# Designing an antibody Fv against sporulation protein YabP

Target, YabP from Lachnospiraceae: MQHRFVLEKRSRGQVSGVKDVRSFDEKVILLATEEGQITIKGEGLHVNLLDLEKGEVELSGKVDSVVYGERKGSGRKNESLMKRLFQ

Starting Fv: VH: EVQLVESGGGLVQPGGSLRLSCAASGFTFDDYFMHWVRKAPGKGLEWVARIWPDDGYTRYADSVKGRFTISADTSKNTAYLQMNSLRAEDTAVYYCSRDLTSFNRPDNYWGQGTLVTVSS VL: DIQMTQSPSSLSASVGDRVTITCRASQDILGLLAWYQEKPGKAPKLLIYSATSLQSGVPSRFSGSRSGTDFTLTISSLQPEDFATYYCQQGSSIPYTFGQGTKVEIK

Computed backbone of the complex, before any changes:
Amino acid sequence: MQHRFVLEKRSRGQVSGVKDVRSFDEKVILLATEEGQITIKGEGLHVNLLDLEKGEVELSGKVDSVVYGERKGSGRKNESLMKRLFQ
Amino acid sequence: EVQLVESGGGLVQPGGSLRLSCAASGFTFDDYFMHWVRKAPGKGLEWVARIWPDDGYTRYADSVKGRFTISADTSKNTAYLQMNSLRAEDTAVYYCSRDLTSFNRPDNYWGQGTLVTVSS
Amino acid sequence: DIQMTQSPSSLSASVGDRVTITCRASQDILGLLAWYQEKPGKAPKLLIYSATSLQSGVPSRFSGSRSGTDFTLTISSLQPEDFATYYCQQGSSIPYTFGQGTKVEIK
Repeated sequence: MQHRFVLEKRSRGQVSGVKDVRSFDEKVILLATEEGQITIKGEGLHVNLLDLEKGEVELSGKVDSVVYGERKGSGRKNESLMKRLFQ
Repeated sequence: EVQLVESGGGLVQPGGSLRLSCAASGFTFDDYFMHWVRKAPGKGLEWVARIWPDDGYTRYADSVKGRFTISADTSKNTAYLQMNSLRAEDTAVYYCSRDLTSFNRPDNYWGQGTLVTVSS
Repeated sequence: DIQMTQSPSSLSASVGDRVTITCRASQDILGLLAWYQEKPGKAPKLLIYSATSLQSGVPSRFSGSRSGTDFTLTISSLQPEDFATYYCQQGSSIPYTFGQGTKVEIK
């Protein structure tokens, strides 16, 4: 599935290549995608459409940031490596 | 095999404190949201709190905000619920649960629960 | 908060009966609804996730359906081990709320 993230006016987002919706609330949306985990932070965030058979998510609200984690297995696996390195 | 084992329940007077533990095994702890859910005698299930163990992001039910704190120690694969200022209505069996809300992670697991009784 | 209105509160049925339990969400929950089975002294067990998807290891006599904000759990032919309390739960919005439960009792 090809991943795309289109954000219009910092308030309407369309996301494809979505493998899982890990959690969401009005401040944070966490998505697992073909290109890694996405952390979307903002205010008044809302998931307007969720279709994981097609791998699609639509969201709205004031988007403050979109941060990608590591592509291979999301940022958690790389963070675990970082934790081991700093021990 | 996935296992969740709660501990730390007991009898406590109103205003007291307890700390519950949920020891997890059989999965990569950092990959899953951990939740506490409770069931009071004669009542239904009530979600209490959620944590993302990797970065410590927490959310709470209004009934426990300011009194309960969920935390996780990823080095021990353990989630905790610190319960302060306990009230009679907090009497319940407390369950920890994995992945209560994830859409594509259908393997939701629950511990067997630990009983908390708040009584004079 | 999203209210989950579950109906009925209890029902009596015989082995072999078709049982239907309904759950209505007070607002859109994106189909993020789960059904759980609870037996005395046991932790809840997930039966249905995402409104209609059967959890691995759950018998095919259990099914879920959705019409807008109305959700249904159906047991096509009730078995002795199905006498339990059933809960719906929405996963779309904090706080994650459960229905009040439906106790299925032997007639």

The Fv begins on a β-strand surface that mixes charged residues (Asp20, Arg22, Asp25) with hydrophobic ones (Phe24, Leu30, Val47, Leu50). Binder residues carry H: for heavy chain or L: for light; target residues have no prefix. Numbering is sequential along each chain. All structures and binding effects here are computed, not measured. Each mutant is made from, and compared with, the best design so far, called the parent.

## L:p.Leu30Val + L:p.Ser92Tyr

Problem: L:Leu30 in CDR-L1 rests on Val47, and L:Ser92 in CDR-L3 grazes Phe24. What happens when one shrinks and the other grows?

Solution: The predicted effect is neutral, so the parent stays. The valine meets Leu50, while the tyrosine lies against Phe24 and hydrogen-bonds to the Val47 backbone. These new contacts bring no evident advantage.

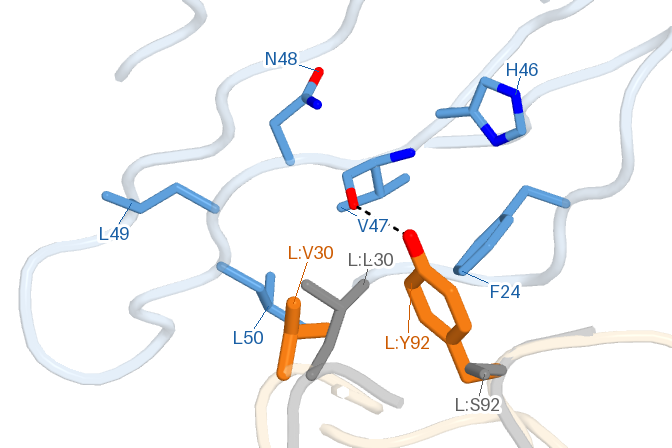
L:p.Leu30Val + L:p.Ser92Tyr near Phe24, Val47 and Leu50, with old side chains gray, new ones orange and target residues blue. Only one of the repeated predictions is pictured each time, with dashes for its possible hydrogen bonds; the text counts only contacts that most of the models share.

## H:p.Asp31Gln + H:p.Ser102Arg + H:p.Phe103Leu + L:p.Leu32Ile

Problem: The H:Asp31 backbone (CDR-H1) hydrogen-bonds to Arg22. In CDR-H3, H:Ser102 bonds to Asp20 and H:Phe103 brushes Asp20, Val21 and Leu52. L:Leu32 covers Phe24 and Leu50. How does replacing them all fare?

Solution: The predicted effect is strongly negative, with no reliable pose. Arginine may be unwelcome beside Arg22, though any of the mutations could contribute.

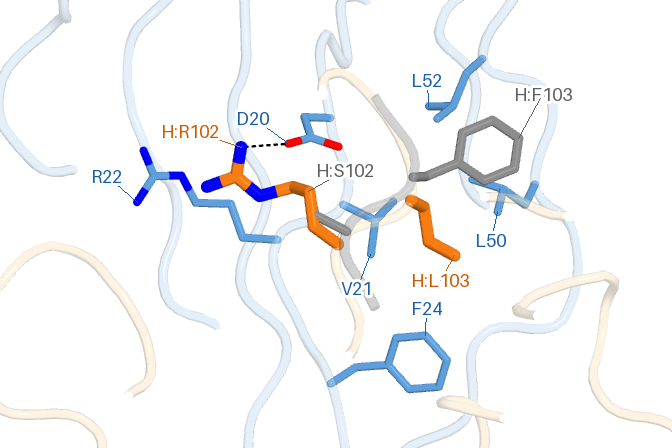
H:p.Ser102Arg + H:p.Phe103Leu near Asp20, Val21 and Arg22.

## H:p.Asp30Gln + H:p.Asp31Gln + L:p.Leu30Gln

Problem: H:Asp30 has no stable partner, H:Asp31 bonds to Arg22, and L:Leu30 touches Val47. What does glutamine do at each?

Solution: The Fv no longer docks convincingly, a strongly negative predicted effect. Polar glutamine plausibly suits Val47 less than leucine does.

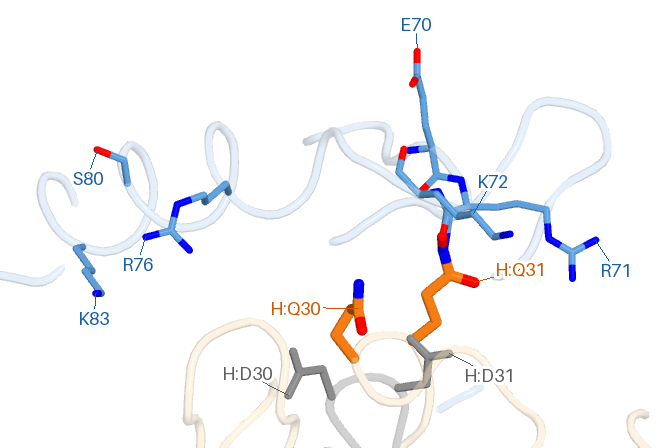
H:p.Asp30Gln + H:p.Asp31Gln near Arg76, Ser80 and Lys83.

## H:p.Ser102Leu + L:p.Leu30Trp

Problem: H:Ser102 bonds to Asp20, and L:Leu30 sits on Val47. What follows from larger hydrophobic side chains?

Solution: Predicted binding takes a strongly negative turn, and the pose is uncertain. Leucine cannot supply serine's hydroxyl, and either replacement may crowd the interface.

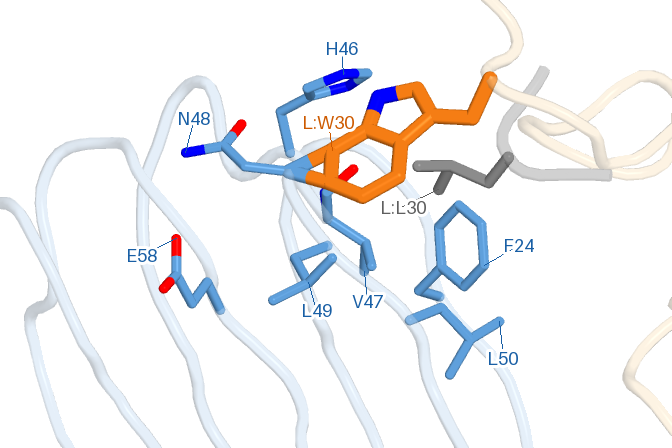
L:p.Leu30Trp near Phe24, Val47 and Leu50.

## H:p.Asp31His + L:p.Leu30Pro + L:p.Ser92Gly

Problem: These positions touch Arg22, Val47 and, lightly, Phe24. How do histidine, proline and glycine serve there?

Solution: No trustworthy pose emerges, and the predicted effect is strongly negative. Proline restricts a backbone and glycine loosens it, so the light-chain loops may change shape.

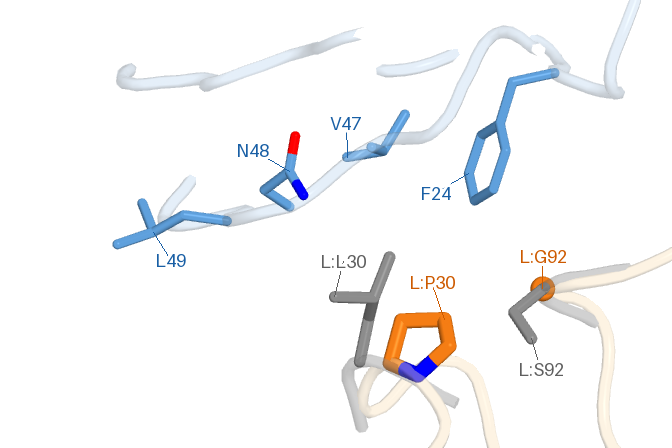
L:p.Leu30Pro + L:p.Ser92Gly overlaid near Phe24 and Val47.

## H:p.Asp31Gln + H:p.Asp54Gln

Problem: H:Asp31 holds Arg22 through its backbone, while H:Asp54 in CDR-H2 lies near the like-charged Glu79. What does removing both charges do?

Solution: The predicted effect is neutral, and the parent remains. The pose shifts, H:Gln54 has no steady partner, and H:Phe103 settles on Val21. H:Gln31 keeps the backbone bond, suggesting that this mutation alone does not explain the earlier losses.

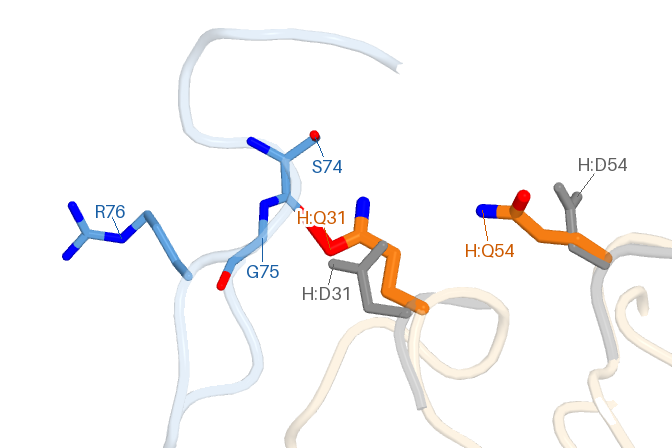
H:p.Asp31Gln + H:p.Asp54Gln overlaid near Ser74, Gly75 and Arg76.

## H:p.Thr28Asp + H:p.Tyr57Asp + H:p.Phe103Leu + H:p.Asn108Asp

Problem: H:Tyr57 in CDR-H2 bonds to Asp25 and lies against it and Val28. H:Phe103 touches lightly; H:Thr28 and H:Asn108 lack stable contacts. What comes of a more acidic heavy chain with leucine in CDR-H3?

Solution: The predicted effect is negative, without a dependable pose. H:Asp57 gives up a ring and would probably repel Asp25.

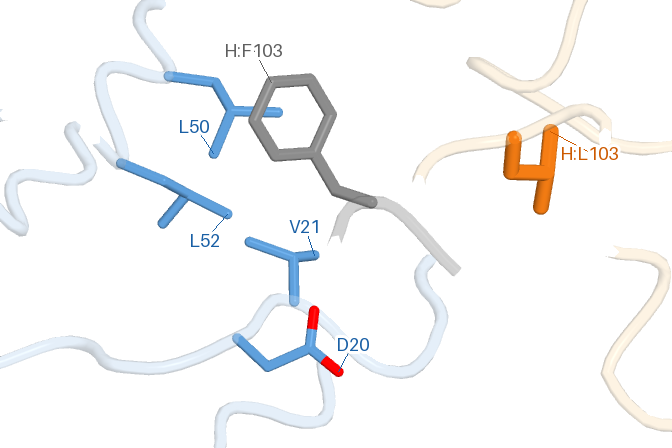
H:p.Phe103Leu overlaid near Asp20, Val21, Leu50 and Leu52.

## H:p.Asp30Ser + H:p.Phe33Trp + H:p.Phe103Leu

Problem: H:Phe33 in CDR-H1 rests on Ser23 and Leu30, whereas H:Asp30 and H:Phe103 make little contact. What happens when one ring grows and another goes?

Solution: Docking becomes unreliable, and the predicted effect is strongly negative. Tryptophan may not fit phenylalanine's space, although it is not tested alone.

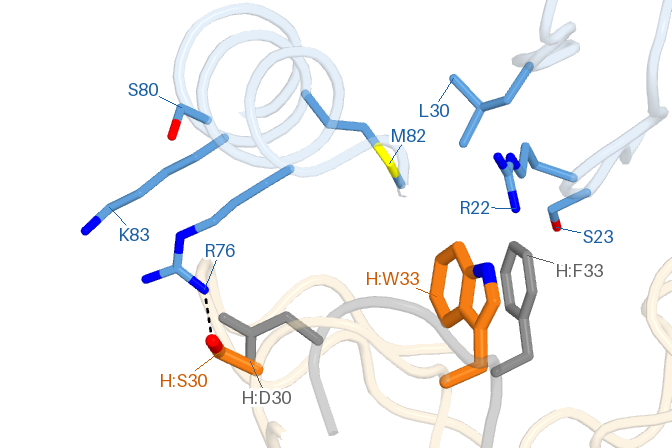
H:p.Asp30Ser + H:p.Phe33Trp near Arg22, Ser23 and Leu30.

## H:p.Phe33Gln + H:p.Asp54Lys + H:p.Arg59Asn + L:p.Ser92Phe

Problem: H:Phe33 covers Ser23 and Leu30, H:Asp54 neighbours Glu79, H:Arg59 forms salt bridges with Asp25 and Glu26, and L:Ser92 skims Phe24. How does this reshuffle of charges and rings fare?

Solution: Its predicted effect is strongly negative, leaving no credible pose. Lysine could complement Glu79, but losing the arginine and H:Phe33 probably costs more.

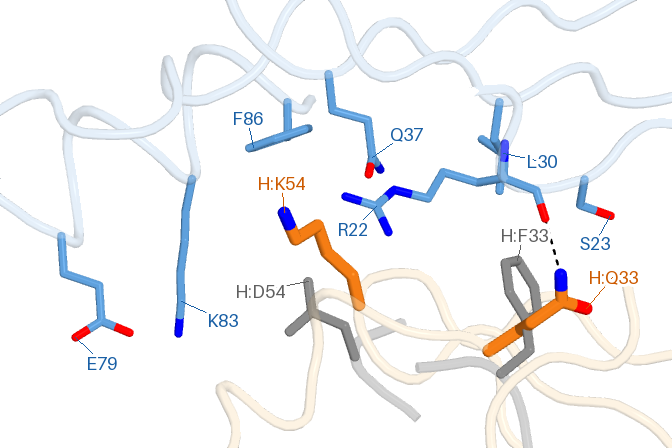
H:p.Phe33Gln + H:p.Asp54Lys near Ser23, Leu30 and Glu79.

## H:p.Tyr57Asp + H:p.Phe103Leu

Problem: H:Tyr57 engages Asp25 and Val28, and H:Phe103 brushes Asp20, Val21 and Leu52. What does this pair do unaccompanied?

Solution: The predicted effect is negative, again with an uncertain pose. The pair thus suffices for a loss without H:Asp28 or H:Asp108. Repulsion from Asp25 remains plausible but unproven.

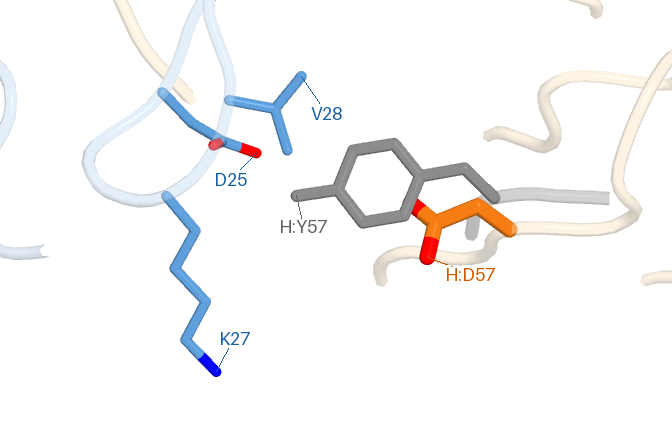
H:p.Tyr57Asp overlaid near Asp25, Lys27 and Val28.

## H:p.Tyr32Glu + H:p.Phe103Tyr + L:p.Ser92Tyr + L:p.Ile94Val

Problem: H:Tyr32 in CDR-H1 has no steady contact. H:Phe103 grazes Asp20, Val21 and Leu52, L:Ser92 grazes Phe24, and L:Ile94 grazes Asp25. What do these replacements yield?

Solution: The predicted effect is positive, and this mutant becomes the parent. H:Tyr103 lies on Leu50 and Leu52, its backbone bonding to Asp20 and the Val21 backbone. H:Ser102 trades its Asp20 bond for backbone pairing with Arg22. L:Tyr92 covers Phe24 and bonds to His46 and the Val47 backbone. H:Glu32 just reaches Arg22, and L:Val94 makes no stable contact. Closer pairing of CDR-H3 with the strand may explain the gain, but no mutation is isolated.

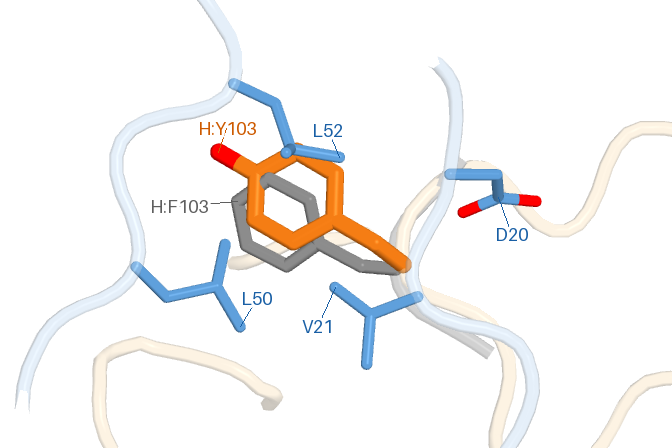
H:p.Phe103Tyr near Asp20, Val21, Leu50 and Leu52.

## H:p.Glu32Tyr + H:p.Tyr103Pro

Problem: H:Glu32 brushes Arg22, while H:Tyr103 pairs with Val21 and covers Leu50 and Leu52. What follows from restoring one tyrosine and replacing another?

Solution: The predicted effect is negative. H:Tyr32 still brushes Arg22, but the pose moves, H:Pro103 only rests on Val21, and H:Thr101 and H:Ser102 lose their Arg22 backbone bonds. Proline lacks both an aromatic ring and a backbone NH, which probably undermines the pairing.

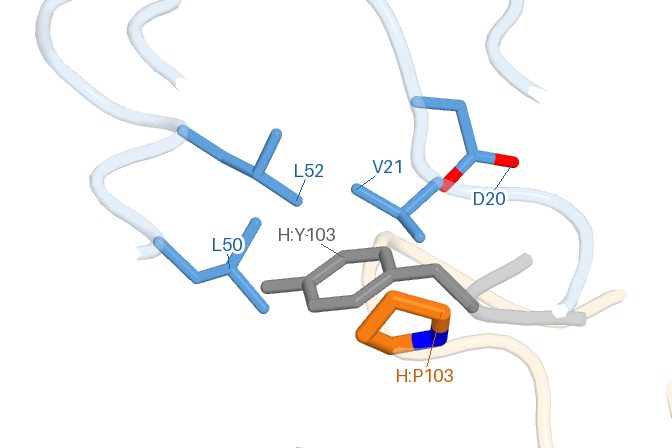
H:p.Tyr103Pro near Asp20, Val21, Leu50 and Leu52.

## H:p.Phe33Leu + H:p.Ser102Tyr + L:p.Leu32Arg + L:p.Tyr96Leu

Problem: H:Phe33 contacts Ser23 and Leu30, H:Ser102 pairs with Arg22, L:Leu32 covers Phe24 and Leu50, and L:Tyr96 skims Ser23 and Phe24. How does the interface respond?

Solution: It loses any convincing pose, a strongly negative predicted effect. Arginine on a hydrophobic patch and a bulky ring against the strand are both possible causes.

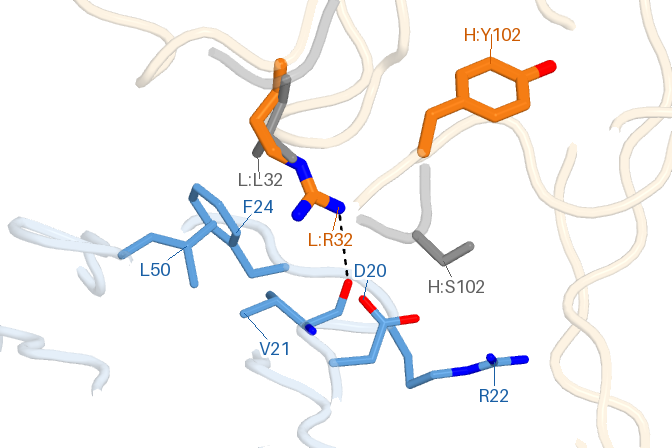
H:p.Ser102Tyr + L:p.Leu32Arg near Arg22, Phe24 and Leu50.

## H:p.Arg50Lys + H:p.Asp55Phe

Problem: In CDR-H2, H:Arg50 bonds to Ser23 and forms a salt bridge with Asp25; H:Asp55 forms one with Lys41. What do lysine and phenylalanine bring?

Solution: A positive predicted effect makes this the new parent. H:Lys50 keeps only the Asp25 bridge, and H:Phe55 has no steady partner. The pose shifts: L:Val94 meets Asp25, L:Tyr96 bonds to the Phe24 backbone, and H:Ser102 loses its backbone pairing. The mutated residues' own contacts do not explain the gain.

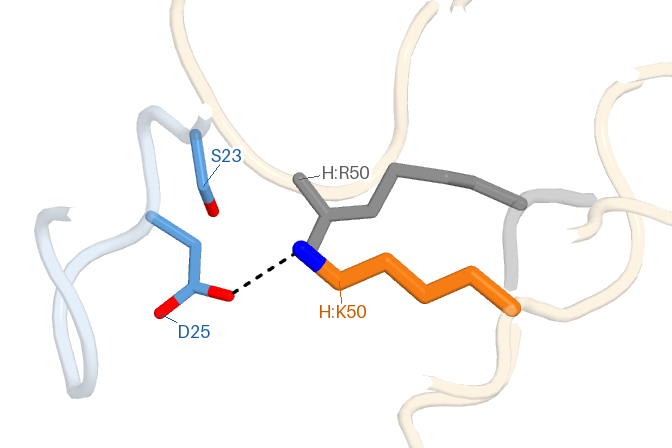
H:p.Arg50Lys near Ser23 and Asp25.

## H:p.Asn104Thr + L:p.Leu30Val + L:p.Leu32Asp

Problem: H:Asn104 in CDR-H3 bonds to Asp20 and the Lys19 backbone. L:Leu30 touches Val47, and L:Leu32 touches Phe24. How do shorter side chains fare?

Solution: The predicted effect is positive, and all are carried forward. H:Thr104 gives up Lys19 but holds Asp20 through both backbone and hydroxyl. L:Val30 meets Phe24 and Leu50, and L:Asp32 stays on Phe24. H:Asp107 gains a salt bridge with Arg22, while L:Val94 leaves Asp25. The added polar contacts may help, though the credit cannot be divided.

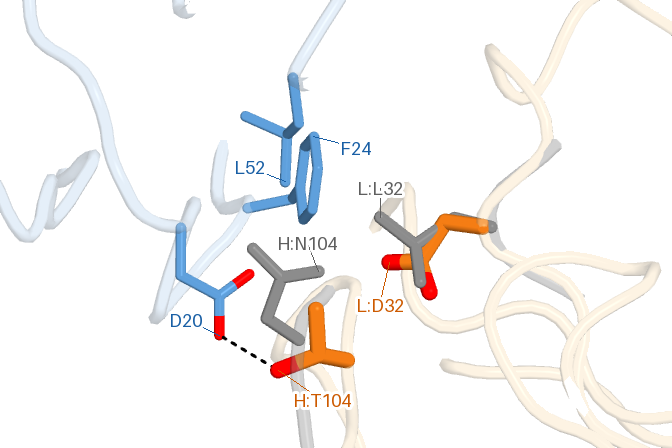
H:p.Asn104Thr + L:p.Leu32Asp overlaid near Asp20, Phe24 and Leu52.

## H:p.Ser102Thr + L:p.Val30Tyr

Problem: H:Ser102 lies against Arg22, and L:Val30 against Phe24 and Leu50. What do an extra methyl and a ring do?

Solution: The predicted effect is strongly negative. In a shifted pose, H:Thr102 loses steady contact and L:Tyr30 rests on His46. H:Tyr103 bonds to the Ser23 backbone instead of Val21, H:Thr101 releases Arg22, and H:Trp52 leaves Thr39. Added bulk may push the Fv out of register.

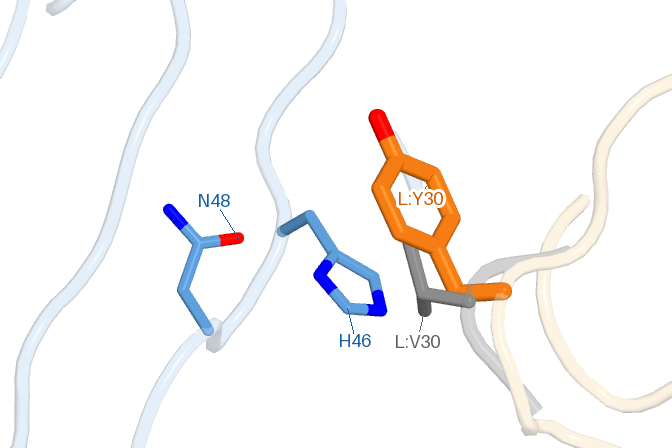
L:p.Val30Tyr overlaid near His46 and Asn48.

## H:p.Thr101Ser + H:p.Tyr103Leu + L:p.Gly91Tyr

Problem: H:Thr101 bonds to the Arg22 backbone. H:Tyr103 pairs with Val21 and covers Phe24, Leu50 and Leu52, while L:Gly91 grazes Phe24. What happens when CDR-H3 shrinks and CDR-L3 grows?

Solution: The pose moves, with a strongly negative predicted effect. H:Ser101 only skims Arg22, H:Leu103 touches Val21 and Val47, and L:Tyr91 finds no stable partner. L:Val94 gains a bond to Glu26, but H:Glu32 and H:Ser102 lose Arg22. Leucine may fill the hydrophobic patch less well than tyrosine.

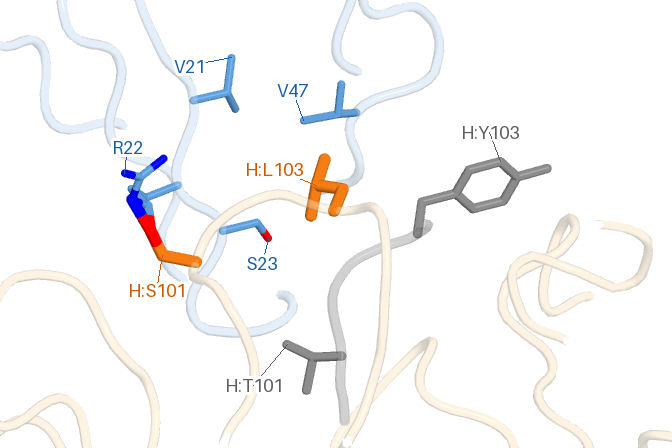
H:p.Thr101Ser + H:p.Tyr103Leu overlaid near Val21, Arg22 and Val47.

## H:p.Thr28Val + H:p.Ser102Asn

Problem: H:Thr28 in CDR-H1 has no stable contact, and H:Ser102 lies against Arg22. What do these modest changes do?

Solution: Their predicted effect is strongly negative. H:Val28 grazes Arg76, and H:Asn102 only brushes Arg22, which loses its bonds to H:Thr101 and H:Asp107. New contacts with Leu52 and Asp25 apparently do not compensate. Asparagine may be too large here.

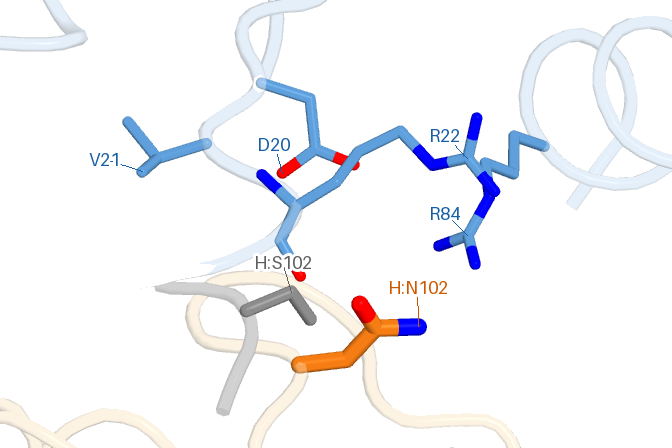
H:p.Ser102Asn near Asp20, Val21 and Arg22.

## What YabP asks of a binder

The best design combines H:p.Tyr32Glu + H:p.Arg50Lys + H:p.Asp55Phe + H:p.Phe103Tyr + H:p.Asn104Thr + L:p.Leu30Val + L:p.Leu32Asp + L:p.Ser92Tyr + L:p.Ile94Val. Its modelled interface is confident, and its predicted binding is far better than the starting Fv's.

Final Fv: VH: EVQLVESGGGLVQPGGSLRLSCAASGFTFDDEFMHWVRKAPGKGLEWVAKIWPDFGYTRYADSVKGRFTISADTSKNTAYLQMNSLRAEDTAVYYCSRDLTSYTRPDNYWGQGTLVTVSS VL: DIQMTQSPSSLSASVGDRVTITCRASQDIVGDLAWYQEKPGKAPKLLIYSATSLQSGVPSRFSGSRSGTDFTLTISSLQPEDFATYYCQQGYSVPYTFGQGTKVEIK

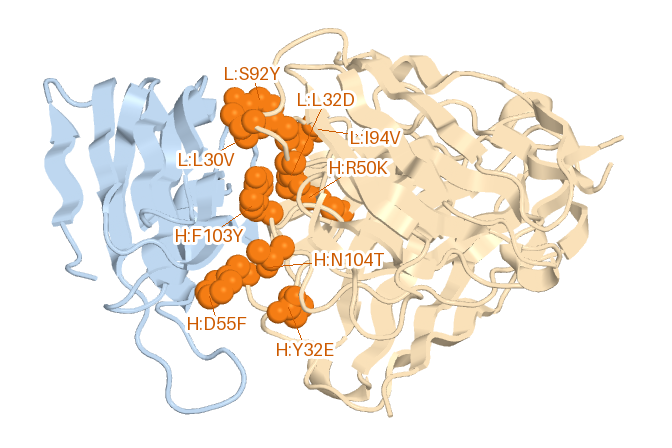
The final complex, with the target pale blue, the binder pale orange and side chains that differ from the start as orange spheres.

The predictions favor a CDR-H3 that follows the Asp20–Arg22 strand, with hydroxyl-bearing H:Thr101 and H:Thr104, small H:Ser102, and aromatic H:Tyr103 over Phe24, Leu50 and Leu52. They favor complementary charges: H:Glu32 and H:Asp107 for Arg22, H:Lys50 for Asp25, and H:Arg59 for Asp25 and Glu26.

Rings supply much of the modelled packing. H:Phe33 and H:Trp52 cover Leu30, H:Tyr57 covers Val28, and H:Phe55 now reaches Lys77 and the helical Met82 and Phe86. Phe24 is met by compact L:Val30 and L:Asp32 and aromatic L:Tyr92.

The predictions disfavor enlarging H:Ser102, replacing H:Phe33, removing the ring at H:103, placing an acid at H:57, and putting a bulky, polar or proline residue at L:30. Each is tested only alongside other mutations, so these cautions remain inferences.